Mutations in an antibody Fv directed at a lipocalin-like protein

The target is a lipocalin-like domain-containing protein from Bacteroidota: METKKNGYSAVMGGILAVWLMACSSGASVEGEWIEPVPGMEHLTQGISLQPDGKASSIHMATLQYESWKQEGDNLILTGKSIGNHQTLAFSDTLVIEKVTSDSLVLKRGSLRLKYAKRK

The starting binder is an antibody Fv with heavy and light variable domains: VH: EVQLLESGGGLVQPGGSLRLSCAASGFTFERIAMSWVRQAPGKGLEWVSAINEVGNIAYYADSVKGRFTISRDNSKNTLYLQMNSLRDEDTAVYYCAKQINYNDNVFFSDWGQGTLVTVSS VL: DIQMTQSPSSLSASVGDRVTITCQASQDIGNALNWYQQRPGKAPKLLIFEATSLQTGVPSRFSGSGSGTDFTFTISSLQPEDIATYYCQQGLTGGWTFGQGTKLEIK

The site spans target strands, including Glu35, Ser81 to Gly83, Leu88 and Arg108, and loops around Met40, His59 and Asn84. Numbering is sequential along each chain, with no antibody scheme applied. All structures and effects on binding described here come from calculation, not experiment. Each variant is compared with the template, the best design up to that point.

1. Heavy R31M/F107Y with light F49T is predicted to weaken binding greatly. In the template, heavy Arg31 forms a salt bridge with target Glu35, while heavy Phe107 and light Phe49 both lie against target Met40. The mutations remove the charge and make the surroundings of Met40 more polar. No reliable pose emerges, and their effects cannot be separated.

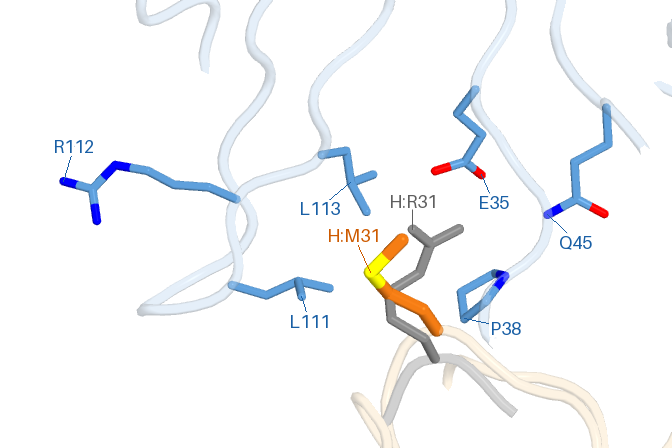
Heavy R31M near target Glu35, Pro38, Leu111 and Leu113, with the old side chain gray, the new one orange and target residues blue. Dashes in these pictures mark polar contacts in a single prediction; the text follows the consensus of the predictions, so the two can differ.

2. Heavy Y102T is strongly disfavored by the calculation. Tyr102, in CDR-H3, rests against target Val37, Leu43 and His59. A short, branched threonine probably cannot span this patch, and the complex is no longer modelled with confidence.

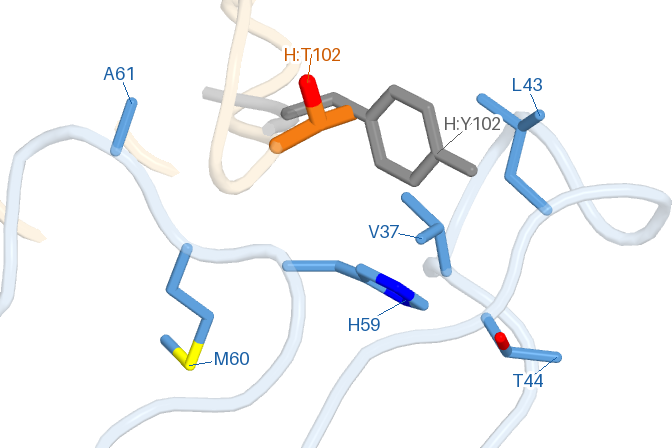
Heavy Y102T near target Val37, Leu43 and His59.

3. Heavy I32F/V54I/I57P is predicted to be highly damaging. Phe32 keeps the contact with target Pro38, Ile54 trades target Arg108 for Phe90 and Asp92, and Pro57 adds target Leu88 to Ser81. Light Gln55 loses target Met40. These contacts do not readily explain the loss, although proline may strain the CDR-H2 backbone.

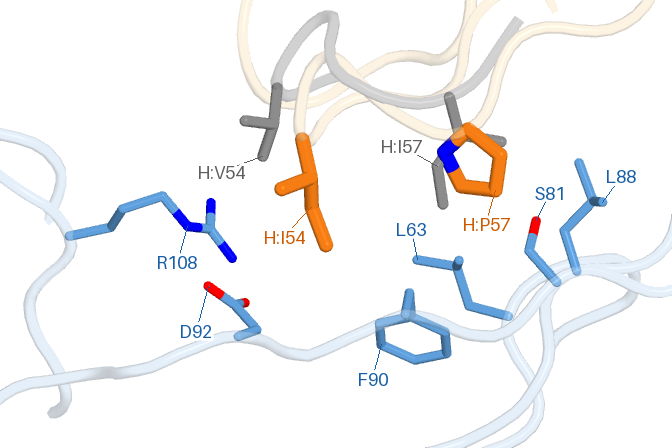
Heavy I57P and V54I near target Ser81, Leu88, Phe90, Asp92 and Arg108.

4. Heavy Y59L is predicted to be severely deleterious. Tyr59, in CDR-H2, hydrogen bonds to target Ser81 and the backbone of Ser81 and Ile82, and lies against these residues, Gly83 and Leu88. Leucine, with neither ring nor hydroxyl, retains only Gly83. The pose shifts, and light Gly95 loses its backbone hydrogen bond to target Asn84.

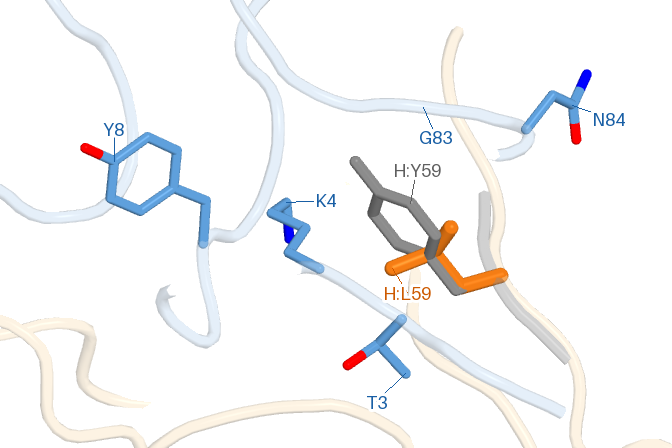
Heavy Y59L near target Gly83 and Asn84, with the old binder laid onto the new pose.

5. For heavy Y102R, the prediction is much weaker binding. Arginine reaches target Leu43 but gives up Val37 and His59, and light Gln55 parts from target Met40. Length alone does not appear to replace a ring on this largely nonpolar patch.

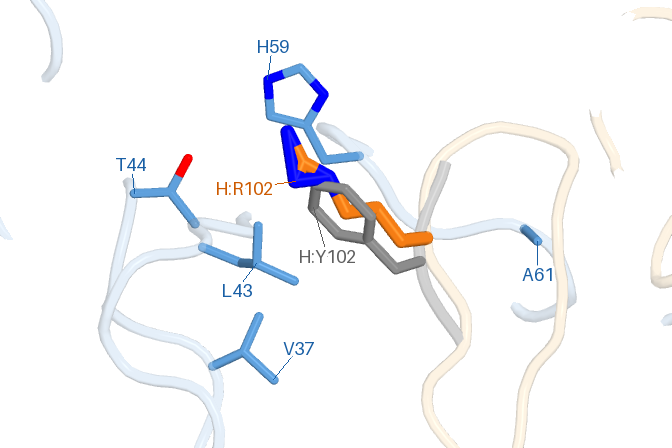
Heavy Y102R near target Val37, Leu43 and His59.

6. The calculation strongly disfavors heavy Y59S, and the pose becomes uncertain. Serine keeps a hydroxyl but probably holds it too close to the main chain to reach target Ser81 and Ile82. It also offers little surface to replace the ring.

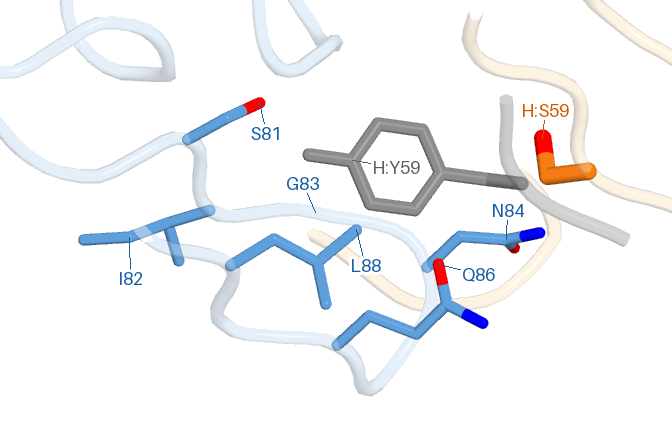
Heavy Y59S near target Ser81, Ile82, Gly83 and Leu88.

7. Heavy K98G/Y102M/D104N is predicted to weaken binding sharply. Gly98 loses the lysine's marginal contact with target Gly39, and Asn104 grazes target Ala61 as the aspartate did. Met102 keeps only Leu43 of the tyrosine's three target partners. Heavy Ile100 gains target Val37, while light Gln55 loses Met40. The missing ring is a plausible cause, given variants 2 and 5, but is not isolated here.

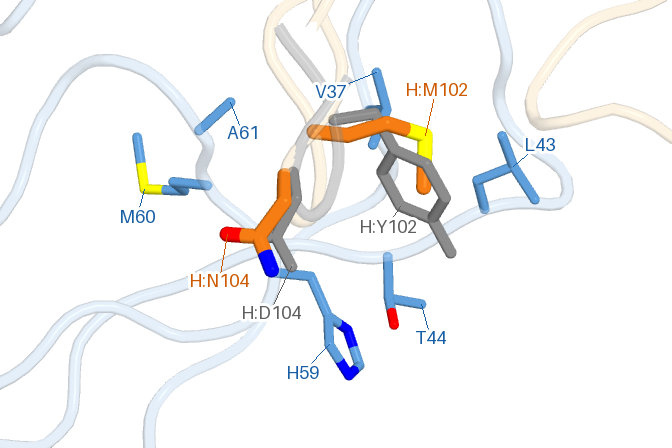
Heavy Y102M and D104N near target Val37, Leu43, His59 and Ala61.

8. Heavy V54I/K98Y/I100V is predicted to strengthen binding. Ile54, one carbon larger than valine, adds target Phe90 while keeping Arg108. Tyr98 hydrogen bonds to the backbone of target Pro38 and Gly39, where lysine made little contact, and Val100 preserves the contact with target Met40. Heavy Arg31 also no longer sits close to the like-charged target Arg108. Any of these changes may contribute, and all three mutations pass into the new template.

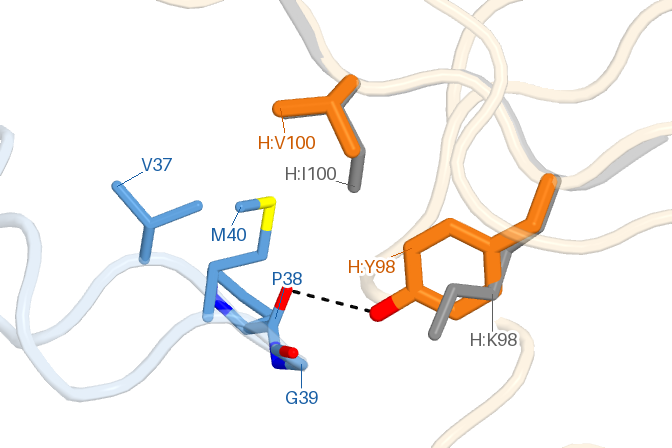
Heavy I100V and K98Y near target Val37, Pro38, Gly39 and Met40.

9. Heavy I54A/N103F with light G94A is predicted to be very damaging, and no dependable pose is found. Alanine is probably too small to cover target Phe90 and Arg108 as heavy Ile54 does. Heavy Asn103 makes backbone hydrogen bonds with target His59 and Ala61, and light Gly94 skims target Asn84 and His85. Added bulk at either position could disturb the loop, but no single cause can be assigned.

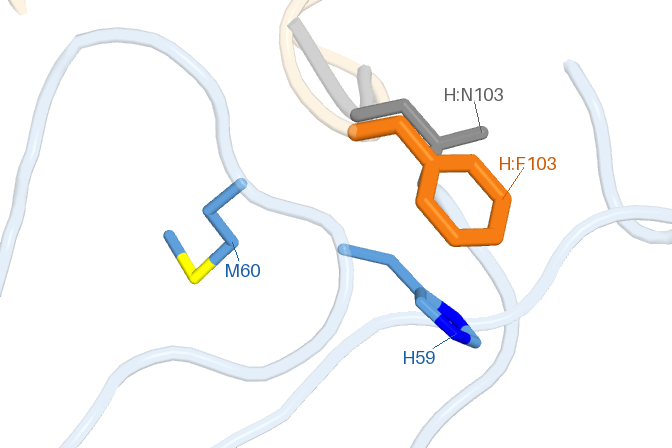
Heavy N103F near target His59 and Met60.

10. Heavy Y98R is predicted to be beneficial. Arginine gives up the tyrosine's hydrogen bonds to target Pro38 and Gly39 and only brushes Gly39, while heavy Arg31 returns to the vicinity of target Arg108. The contacts do not explain the gain, but they suggest that those hydrogen bonds are dispensable. Arg98 joins Ile54 and Val100 in the template.

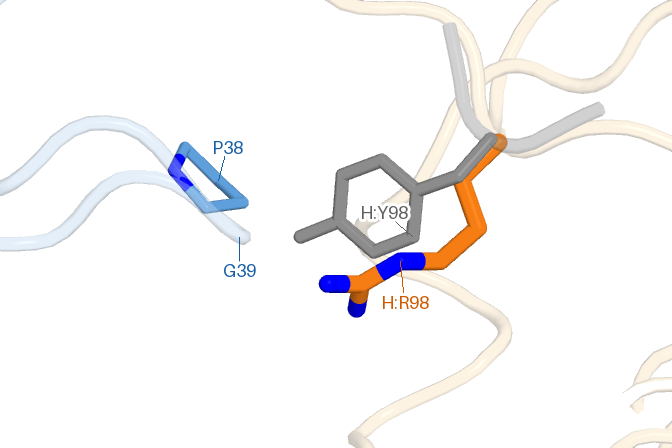
Heavy Y98R near target Pro38 and Gly39.

11. A large loss of binding is predicted for heavy Y59D. Aspartate touches only target Asn84, abandoning the tyrosine's hydrogen bonds and its packing from Ser81 to Leu88. Heavy Ile54 loses target Phe90, and the template's salt bridge between heavy Glu53 and target Arg108 breaks. Together with the leucine and serine results, this suggests that the position needs a ring with a hydroxyl at its tip.

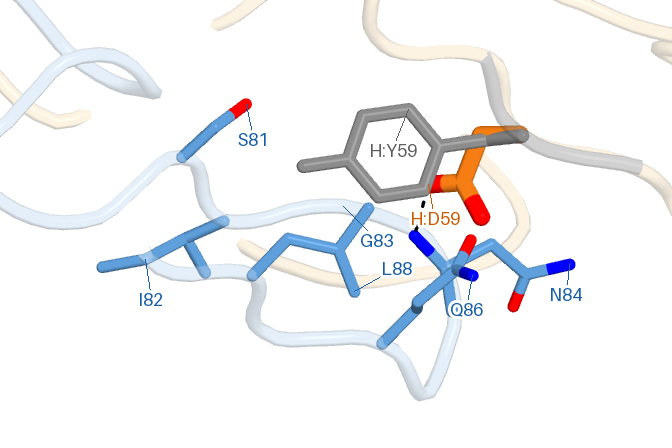
Heavy Y59D near target Ser81, Ile82, Asn84 and Leu88.

12. Heavy I54F is heavily disfavored by the calculation. In this template, Ile54 touches target Phe90, Asp92 and Arg108. Phenylalanine keeps the latter two but loses Phe90, which heavy Ile57 picks up, and heavy Glu53 loses its salt bridge to Arg108. The ring may be too bulky for this spot, and added CDR-H3 contacts with target His59 and Thr62 do not compensate.

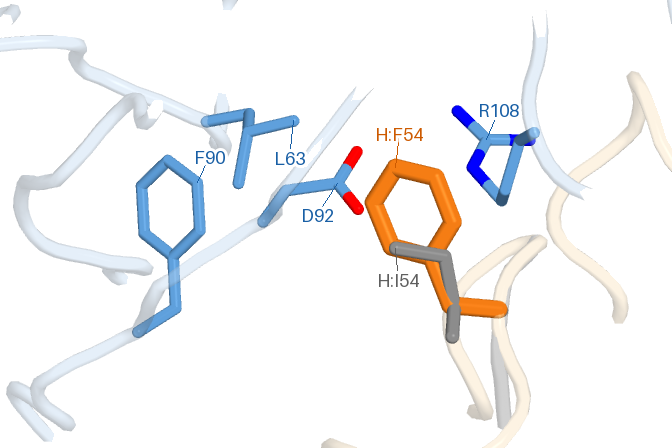
Heavy I54F near target Phe90, Asp92 and Arg108.

13. Heavy I57L is predicted to be strongly deleterious. Ile57 lies against target Ser81 and Leu88, whereas leucine leaves Ser81 for Phe90. Heavy Ile54 loses Phe90, and the hydrogen bonds from heavy Tyr59 to target Ile82 and from heavy Asn101 to target Ala61 disappear. Since the two isomers are similarly hydrophobic, shape seems to matter, perhaps through its effect on neighboring side chains.

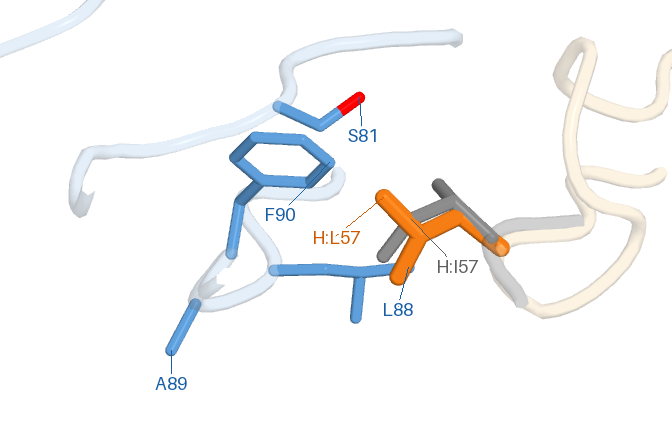
Heavy I57L near target Ser81, Leu88 and Phe90.

14. With heavy R31D, binding is predicted to weaken drastically, and the pose is unresolved. Arg31, in CDR-H1, pairs with target Glu35 and lies along Pro38, Leu111 and Leu113. Aspartate would face Glu35 with a like charge and offer much less packing surface. This likely outweighs any relief of repulsion from target Arg108.

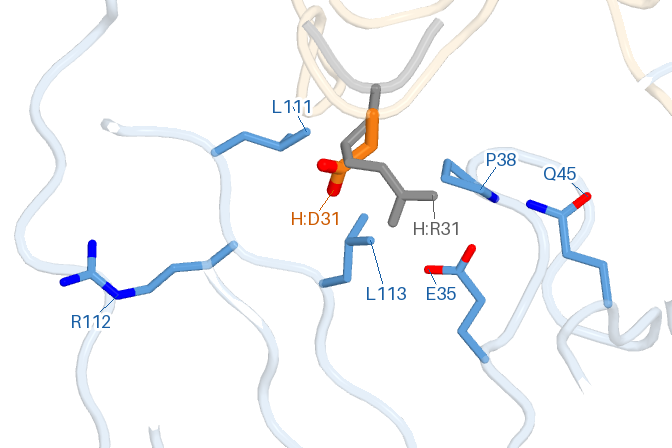
Heavy R31D near target Glu35, Pro38, Leu111 and Leu113.

15. Heavy I32L/I54V/I57F is predicted to be markedly damaging. Leu32 still meets target Pro38, Val54 keeps only target Arg108, and Phe57 adds target Phe90 to Ser81 and Leu88. Heavy Arg98 and Asn101 gain hydrogen bonds, but heavy Glu53 loses its salt bridge and heavy Tyr59 its bond to target Ile82. The pattern resembles variants 12 and 13, in which position 57 also takes over Phe90, though the three mutations are not separated.

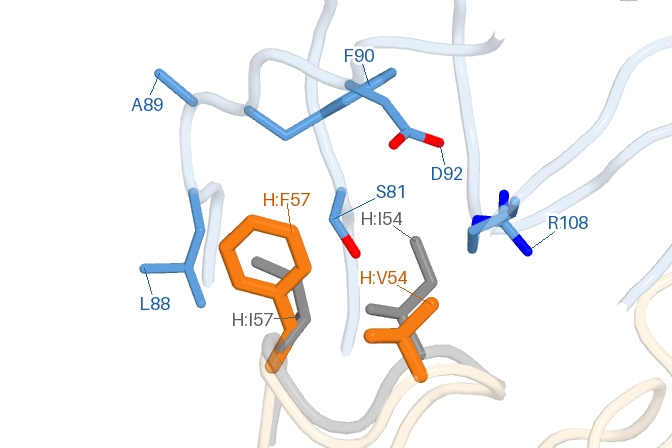
Heavy I57F and I54V near target Ser81, Leu88, Phe90 and Arg108.

16. Heavy Y102D/F107V with light W96Y is predicted to weaken binding severely, leaving no trustworthy pose. In the template, heavy Tyr102 covers target Val37, Leu43 and His59, heavy Phe107 meets target Met40, and light Trp96 lies on target Gly83. All three side chains shrink, and one gains a charge. Lost aromatic packing is a likely cause, with the share of each mutation unknown.

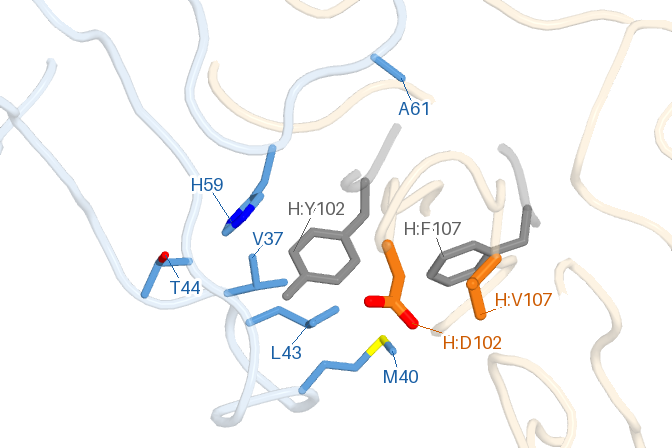
Heavy Y102D and F107V near target Val37, Met40, Leu43 and His59.

The best design overall is variant 10, which differs from the start by heavy V54I/K98R/I100V. It has a confidently modelled interface and is predicted to bind far better than the starting Fv.

Its sequence is: VH: EVQLLESGGGLVQPGGSLRLSCAASGFTFERIAMSWVRQAPGKGLEWVSAINEIGNIAYYADSVKGRFTISRDNSKNTLYLQMNSLRDEDTAVYYCARQVNYNDNVFFSDWGQGTLVTVSS VL: DIQMTQSPSSLSASVGDRVTITCQASQDIGNALNWYQQRPGKAPKLLIFEATSLQTGVPSRFSGSGSGTDFTFTISSLQPEDIATYYCQQGLTGGWTFGQGTKLEIK

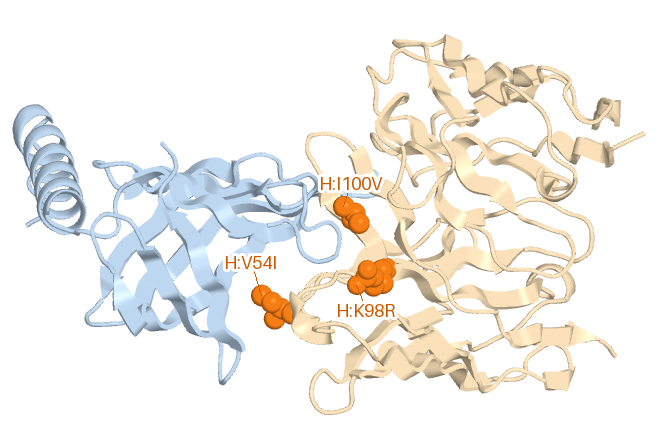
The final complex, with the target pale blue, the binder pale orange and the side chains that differ from the start as orange spheres.

Against this target, the predictions favor tyrosine at two positions. Heavy Tyr59 supplies packing and hydrogen bonds along target Ser81 to Gly83, and heavy Tyr102 covers target Val37, Leu43 and His59. They also favor the long, positive heavy Arg31 opposite target Glu35. Around target Ser81, Leu88, Phe90 and Arg108, the preferred arrangement is isoleucine at both heavy 54 and 57, with the salt bridge from heavy Glu53 intact. Arginine is preferred to tyrosine at heavy 98, despite making little direct contact.

The best design also keeps heavy Val100, heavy Phe107 and light Phe49 around target Met40, and backbone hydrogen bonds to target His59, Ala61 and Asn84, although none of these is tested alone. The predictions argue against nonaromatic replacements for either key tyrosine, an acidic residue at heavy 31, phenylalanine at heavy 54 and even the conservative change to leucine at heavy 57.